A protein surface that mixes charged and hydrophobic side chains poses a double problem. A binder must cover the nonpolar groups while leaving each neighbouring charge either a partner or access to water. The site considered here, on a cupin domain-containing protein from the Terrabacteria group, is of this kind: its strands and loops place isoleucine, leucine and proline among carboxylates and arginines.

Target sequence: MKIDFDAIPEERLEHFKDGEGCLVAKRYIDDSVTILNGYLEKGSSIGMHGHIGSTETVYVFKGVGKMICDGVEEPMTAGSVSYCPEGHTHSLVNTGDEPLYFMGVVPKVNGN

Starting nanobody (VHH): EVQLVESGGGLVQAGGSLRLSCVASGITLRRGFLAWYRQPPGNERDWVATIEIGGTNYADSVKGRFTVSRDNAKNTLYLQMNSLEPEDTATYYCWDSRHLIWGQGTLVTVSS

The predicted pose of the binder on its target:
């Protein structure tokens, strides 16, 4: 099925996961998955957090940032993909002067 | 037919409280898929609060004053609004991210 993100209203999530600044997000949520399309404003981050009962895949399609994966920094630019397996931690950080645009896919794993 | 119907709006003096309800029909409400938005006169809809499986999120302007909650037995989403200010005057809408539907809105007017 196609998800029409133009029909999904924005949330303005300040200090998301104890991060900095603002995440502006459109989220589709059902029993199996969260799909997030959004951006981090300049100077913003999603704070360090882990995934229990889920995983997360992040695709950056515009901007400059980094993903901190279990304390290890990896650059994220257009076309970059980061995968956070269950039981691991990550944080997405906007390191550029423009918004960092990304899509996040958070499927549930068995039993959740 | 899937519908969301808000109620509980009205005229209240600054410092007062109201409790809004959003009753769903044609679906069974579940954790984590519902939000409140508001549209001040002459302005766009702004995000207010979200309730999901992972918890609740609030816009900074309402944090500490508003509480979102859910009663699954009554198939109802609530917004408890305390310490109301004139800037809270708006039509309040509930939103279901799973079915991509809005309620029809309930007007809240806060007088100084």
């Amino acid at each position: 099925m196609k998800i029409d993100f133009d029909a999904i209203p924005e949330e303005r999530l300040e200090h998301f996961k104890d991060g900095e600044g603002c995440l502006v997000a459109k989220r589709y949520i059902d029993d199996s998955v969260t799909i997030l399309n959004g951006y981090l404003e300049k100077g913003s981050s999603i704070g360090m957090h882990g995934h229990i009962g889920s995983t997360e895949t992040v695709y950056v399609f515009k901007g400059v940032g980094k993903m901190i994966c279990d304390g290890v920094e990896e650059p994220m630019t257009a076309g970059s993909v980061s995968y956070c397996p269950e039981g691991h931690t990550h944080s997405l950080v906007n390191t550029g002067d423009e918004p960092l645009y990304f899509m996040g896919v958070v499927p549930k794993v068995n039993g959740n | 037919e899937v519908q969301l119907v808000e109620s509980g709006g009205g005229l209240v003096q600054a410092g007062g409280s109201l409790r809004l309800s959003c009753v769903a029909s044609g679906i069974t409400l579940r954790r984590g898929f519902l939000a409140w938005y508001r549209q001040p006169p002459g302005n766009e809809r702004d995000w207010v609060a979200t309730i999901e499986i992972g918890g609740t999120n609030y816009a900074d302007s309402v944090k500490g004053r508003f509480t979102v909650s859910r009663d699954n037995a009554k198939n109802t989403l609530y917004l408890q609004m305390n310490s109301l200010e004139p800037e809270d005057t708006a039509t309040y809408y509930c939103w279901d991210s799973r079915h991509l539907i809005w309620g029809q809105g309930t007007l809240v007017t806060v007088s100084s």

Residues are numbered sequentially along each chain, not by an antibody convention. All structures, and all gains, losses or neutral effects, are computed estimates and not measurements.

At the start, the binder's framework supplies much of the interface. Its Y37 lies against target P9 and E10 and hydrogen-bonds to their backbone, its W47 covers target E11, R12 and L13, and its W102 meets target P9. Among the binder's loops, F33 touches target I29, W95 and L100 meet target I8, and T50 hydrogen-bonds to target E11. Salt bridges link binder E52 to target R27, and binder R30 and R98 to target D31. Each mutant of the binder is compared with the working design, the best found up to that point.

With G32T/I53R/N57Y, the modelled interface improves. In CDR2, N57 touches only target L13, whereas Y57 also reaches target F16, plausibly because a ring covers this hydrophobic pair better than a short amide. T32 makes no steady contact at this stage, and R53 brings a positive charge near target K108. The tyrosine offers the simplest explanation, although its effect is not isolated. All three substitutions enter the working design.

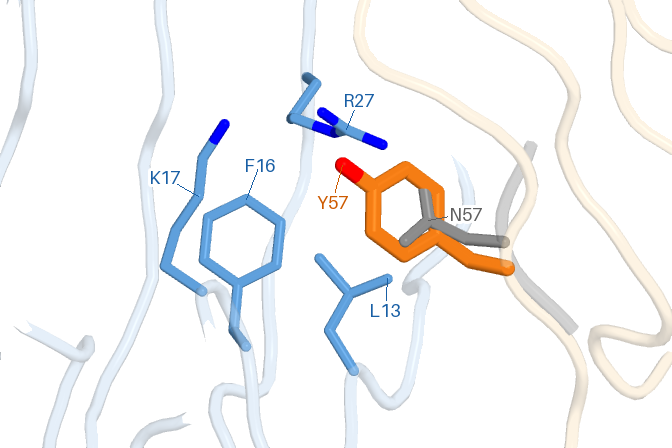
N57Y is shown with target L13, F16, K17 and R27, with the old side chain in gray, the new one in orange and target residues in blue. Each close-up shows one of several predicted models, with close polar atoms joined by dashes; the text goes by what most predictions agree on, which may be fewer bonds.

The mutant Y57R/S97P makes the modelled interface deteriorate sharply. No reliable binding arrangement is found. Arginine replaces the ring lying on target L13 and F16, while proline removes a CDR3 serine that hydrogen-bonds to the backbone of target R27. Proline also restricts the loop's shape, so either substitution could be responsible.

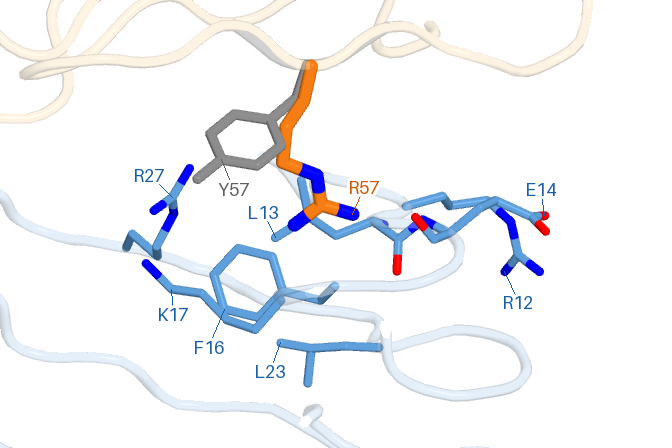
Y57R is overlaid on the working design's pose near target L13, E14 and F16.

Under T50E/W95M, the modelled interface deteriorates greatly, and the binder's placement becomes uncertain. The hydrogen bond from T50 to target E11 suits a hydroxyl, whereas glutamate would set one carboxylate against another. In CDR3, methionine would offer target I8 and P9 a flexible chain in place of the broad face of W95.

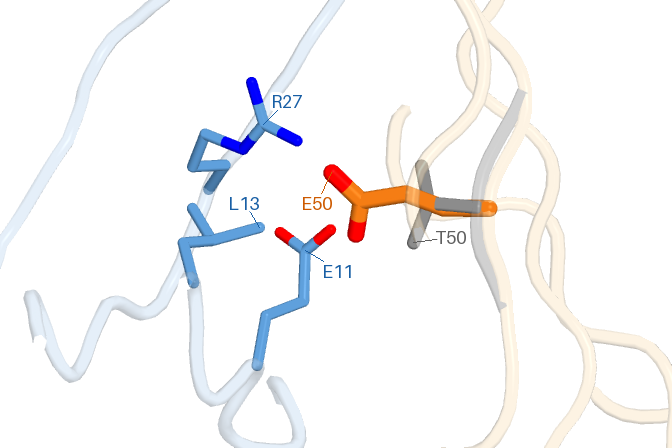
T50E is superimposed on the working design beside target E11, L13 and R27.

Combining R31P/W95Y brings a large deterioration of the modelled interface. Binder R31 only grazes target D31, and proline there has no steady partner. W95 lies against target I8 and P9, but Y95 retains only P9. The smaller ring may fill this space less well, though proline could also disturb CDR1.

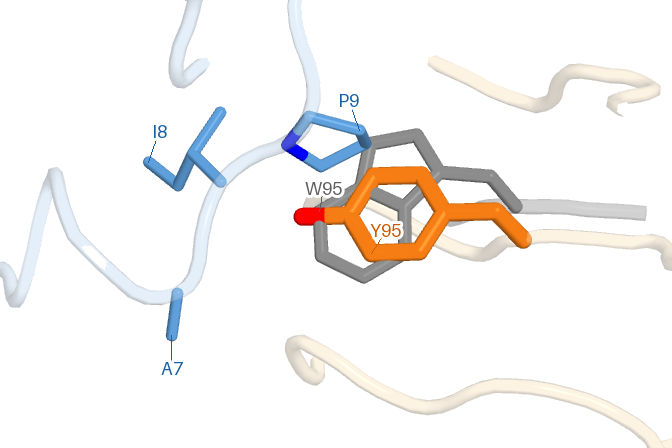
W95Y appears with target A7, I8 and P9.

The modelled interface deteriorates severely with R30D/R98D, and no dependable complex emerges. In the working design, binder R30 now only brushes target D31, but R98 forms a salt bridge with it and rests against target D30. Reversing both charges would direct carboxylates toward an acidic loop, making repulsion a likely cause.

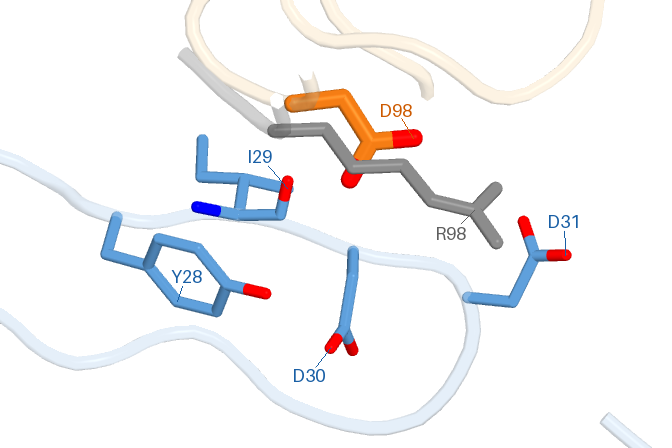
R98D is shown beside target Y28, I29, D30 and D31.

For T50D/S97K/R98Y, the result is a steep deterioration of the modelled interface. The mutant cannot be placed with confidence, so only the old contacts offer guidance. Aspartate would face the like charge of target E11, lysine would add bulk where S97 meets the backbone of target R27, and tyrosine cannot reproduce the salt bridge from R98 to target D31.

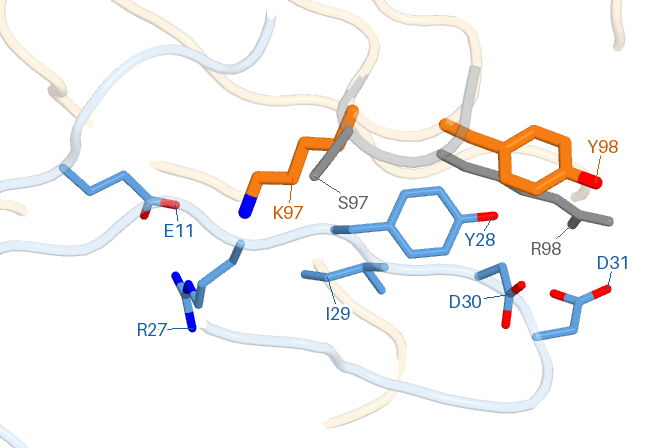
S97K/R98Y is drawn with target E11 and the stretch from R27 to D31.

When CDR3 receives S97G/L100Y, the modelled interface improves. L100 touches target I8 alone, while Y100 spreads across target A7 and I8. Glycine gives up the serine's hydrogen bond to the backbone of target R27. Elsewhere, binder E52 gains contact with target I29, and binder R98 loses its salt bridge to target D31. Broader packing appears to outweigh these polar losses, which is reasonable because exposed polar bonds compete with water. Both substitutions are carried forward, their separate contributions unknown.

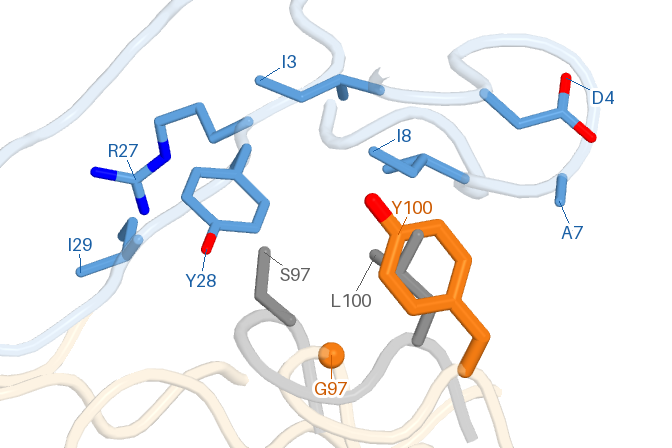
S97G/L100Y is shown among target A7, I8, R27, Y28 and I29.

T50R/R98G causes the modelled interface to deteriorate heavily, leaving no well-defined pose. Binder R98 now merely skims target I29, D30 and D31, whereas T50 both touches and hydrogen-bonds to target E11. Arginine would complement that glutamate's charge but may be too long for the space. A second consecutive glycine could also loosen CDR3.

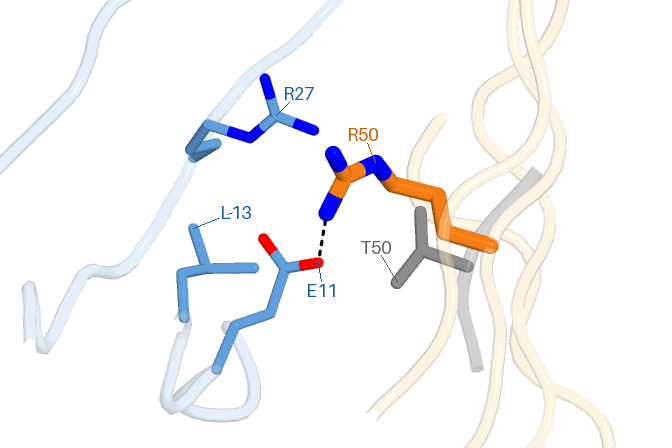
T50R appears next to target E11, L13 and R27.

In the mutant R53F/Y100G, the modelled interface deteriorates markedly. Despite the nearby charge of target K108, binder R53 is well connected in the working design: it lies on target I29 and hydrogen-bonds to target T34 and the backbone of target D30 and V33. Phenylalanine keeps only the I29 contact, since its ring has no comparable donors. G100 meanwhile loses the packing on target A7 and I8. Both losses probably matter.

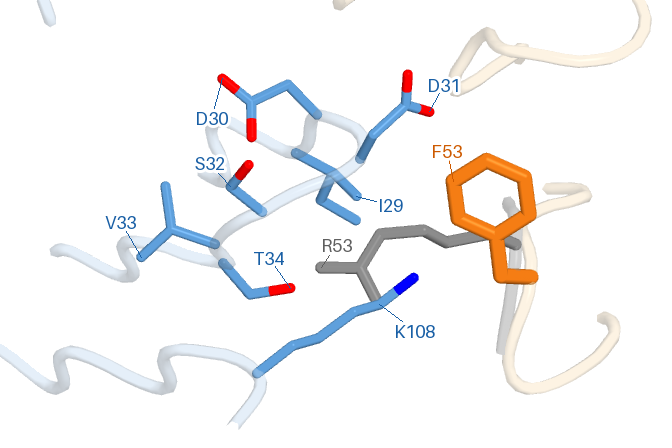
R53F is shown with target I29, D30, V33, T34 and K108.

With R53A/Y100D, the modelled interface deteriorates by a wide margin, and the binding geometry is unresolved. Alanine can supply none of the arginine's side-chain hydrogen bonds. Aspartate would bring a charge against target A7 and I8, whose nonpolar side chains offer little compensation for the water it must shed.

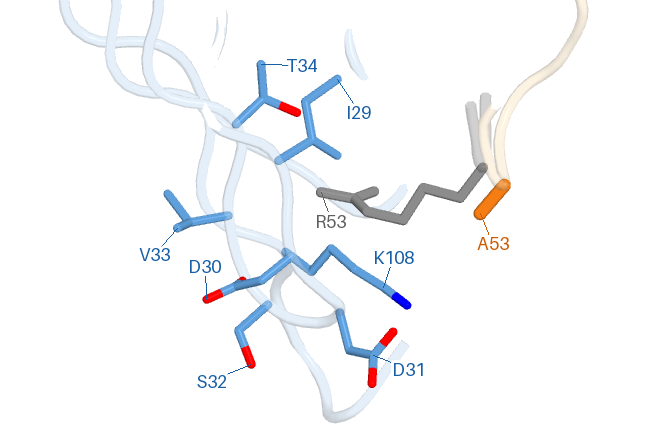
R53A is laid onto the working design's pose beside target I29, D30, V33 and T34.

F33R/W95F/Y100L produces a large deterioration of the modelled interface. In CDR1, R33 keeps the phenylalanine's contacts with target E11, R27 and I29, and adds a salt bridge to E11 and a hydrogen bond to the R27 backbone. In CDR3, however, F95 loses target I8 and L100 loses target A7. The new polar bonds apparently fail to repay the lost packing, or the cost of confining a charge beside target R27.

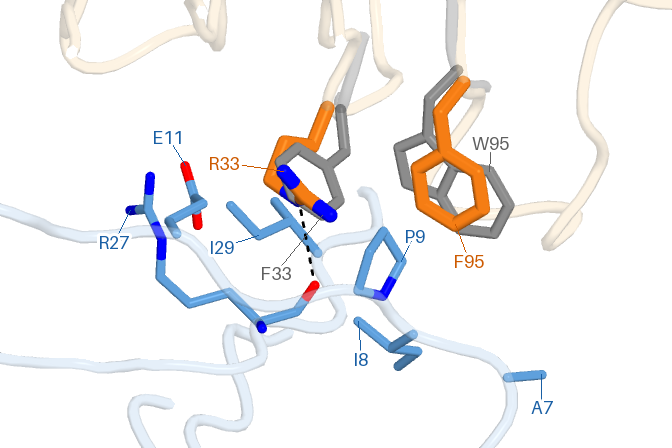
F33R/W95F is drawn with target I8, P9, E11, R27 and I29.

The modelled interface deteriorates strongly with R30L/T50H, which yields no convincing pose. Binder R30 has no steady target contact to lose, so suspicion falls on position 50. Histidine can donate a hydrogen bond, but its ring may not fit where threonine approaches target E11.

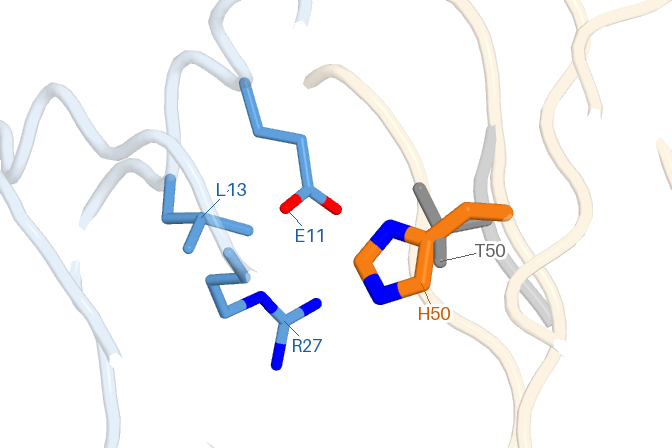
T50H is overlaid on the working design near target E11, L13 and R27.

On introducing R30S/Y100F, the modelled interface improves. F100 keeps the contacts with target A7 and I8 and adds target Y28, suggesting that the ring settles into this hydrophobic patch more readily without its hydroxyl. Neither arginine nor serine at binder position 30 engages the target steadily, but nearby T32 gains a hydrogen bond to the backbone of target I29. The benefit could therefore arise in either loop, and both substitutions join the working design.

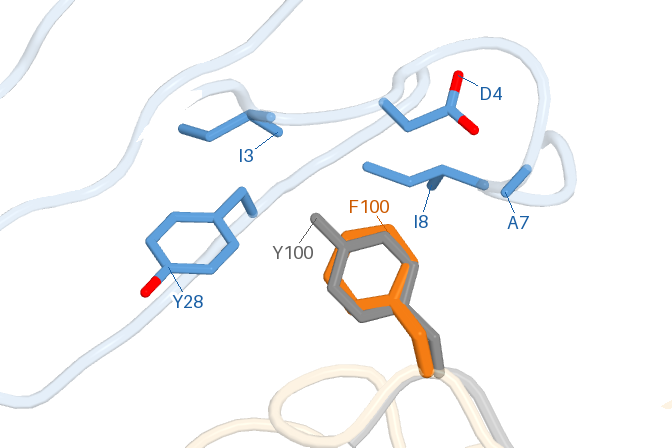
Y100F is shown among target I3, D4, A7, I8 and Y28.

F33L/E52T makes the modelled interface deteriorate drastically, with no trustworthy placement of the binder. F33 spans target E11, R27 and I29, while E52 pairs with the charge of R27 and also touches I29. Leucine lacks the flat aromatic face, and threonine is short and neutral, so the pair probably weakens recognition of the same small region.

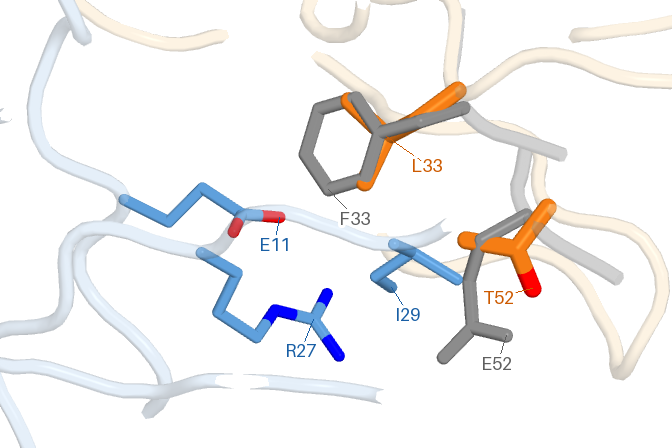
F33L/E52T is superimposed on the working design beside target E11, R27 and I29.

For F33W/W95Y/F100K, the deterioration of the modelled interface is severe, and the pose is uncertain. Tryptophan may crowd the space that F33 occupies against target E11, R27 and I29. Tyrosine offers a smaller ring to target P9, now the only steady partner of W95. Lysine would put a charge where F100 meets target A7, I8 and Y28. These possible costs cannot be separated.

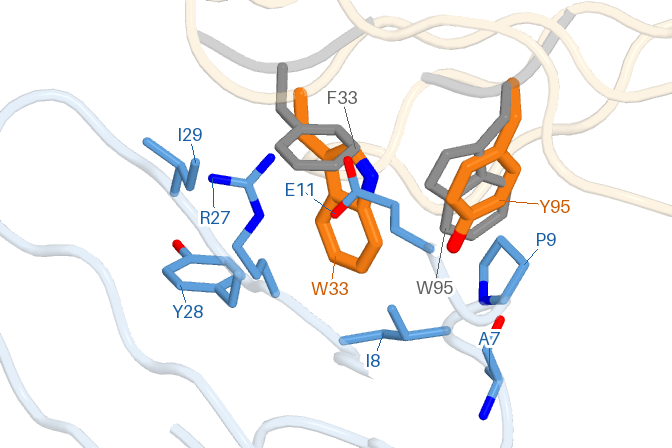
F33W/W95Y is laid onto the working design's pose with target I8, P9, E11, R27 and I29.

Under R53I/F100I, the modelled interface deteriorates greatly, and no reliable complex is obtained. Restoring the original isoleucine at position 53 removes the group that hydrogen-bonds to target T34 and the backbone of target D30. Relief from the like charge of target K108 does not rescue this mutant. At position 100, a branched aliphatic chain may cover target A7, I8 and Y28 less fully than a ring.

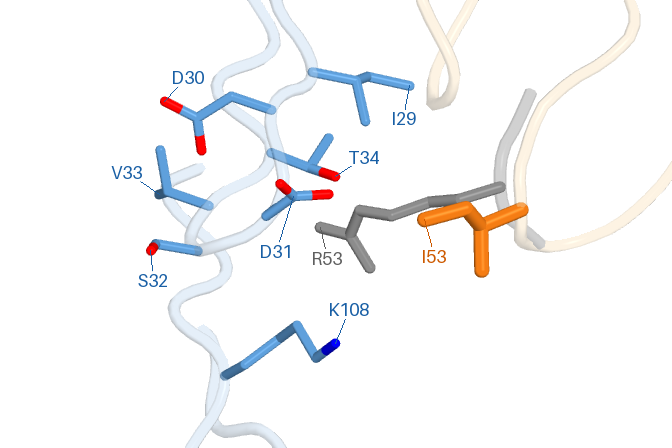
R53I is overlaid on the working design near target I29, D30, T34 and K108.

The mutant T50N/G97D shows a pronounced deterioration of the modelled interface, without a settled binding geometry. Asparagine is neutral and polar, yet may not reproduce the threonine's hydrogen bond to target E11. Binder G97 lightly touches target Y28, and aspartate would add bulk and charge there while limiting the backbone's freedom.

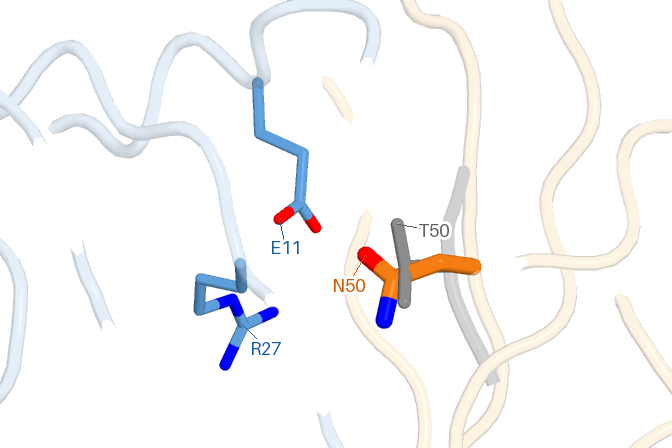
T50N is superimposed on the working design next to target E11 and R27.

With T50H/E52D in CDR2, the modelled interface deteriorates sharply, and the binder cannot be positioned reliably. Histidine again replaces the compact partner of target E11. Aspartate preserves the charge of E52 but is one methylene shorter, and so may fall short of the salt bridge to target R27 and the contact with target I29.

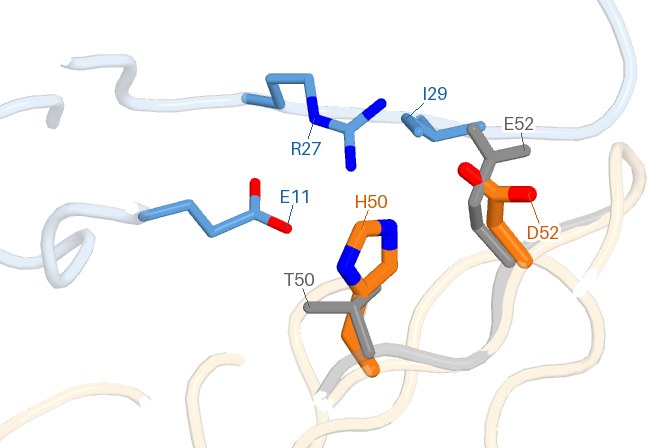
T50H/E52D is laid onto the working design's pose beside target E11, R27 and I29.

The best design overall carries R30S/G32T/I53R/N57Y/S97G/L100F. Its modelled interface is greatly improved over the starting one and is predicted with confidence.

Final sequence: EVQLVESGGGLVQAGGSLRLSCVASGITLSRTFLAWYRQPPGNERDWVATIERGGTYYADSVKGRFTVSRDNAKNTLYLQMNSLEPEDTATYYCWDGRHFIWGQGTLVTVSS

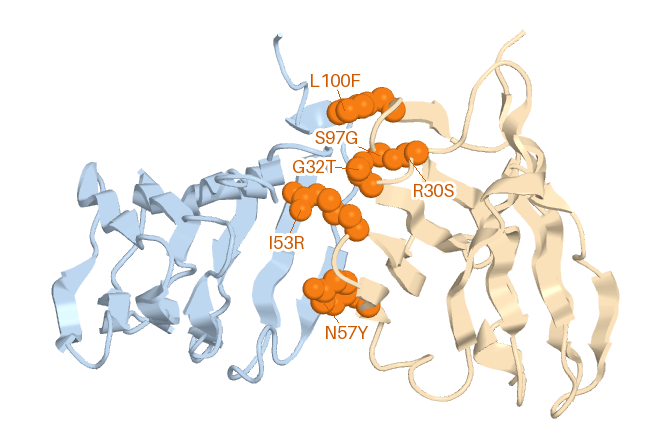
The whole final complex is shown with the target in pale blue, the binder in pale orange and the side chains that differ from the start as orange spheres.

The predictions favor a binder that lays aromatic faces over this target's nonpolar patches. Binder F100 covers target A7, I8 and Y28, binder Y57 covers target L13 and F16, and binder F33 spans target E11, R27 and I29. Tryptophan is preferred at binder position 95, against target P9. Framework Y37, W47 and W102 support the interface along target P9 to L13, although no mutant tests them.

The favored polar groups appear to need reach and shape as well as suitable charge. They are a compact threonine at binder position 50 for target E11, a glutamate at 52 for target R27, a threonine at 32 for the backbone of target I29, and an arginine at 53 for target T34 and the D30 backbone. Binder position 97 is best kept small. Salt bridges to target D31 appear dispensable, and like charges are tolerated between binder R53 and target K108 and between binder D60 and target E14.

Because every mutant combines substitutions, the cautions are inferences. The predictions disfavor replacing binder T50, shortening E52, removing the hydrogen-bond donors of R53, placing carboxylates opposite the target's acidic loop, and trading the rings at binder positions 33, 57, 95 and 100 for small, aliphatic or charged side chains.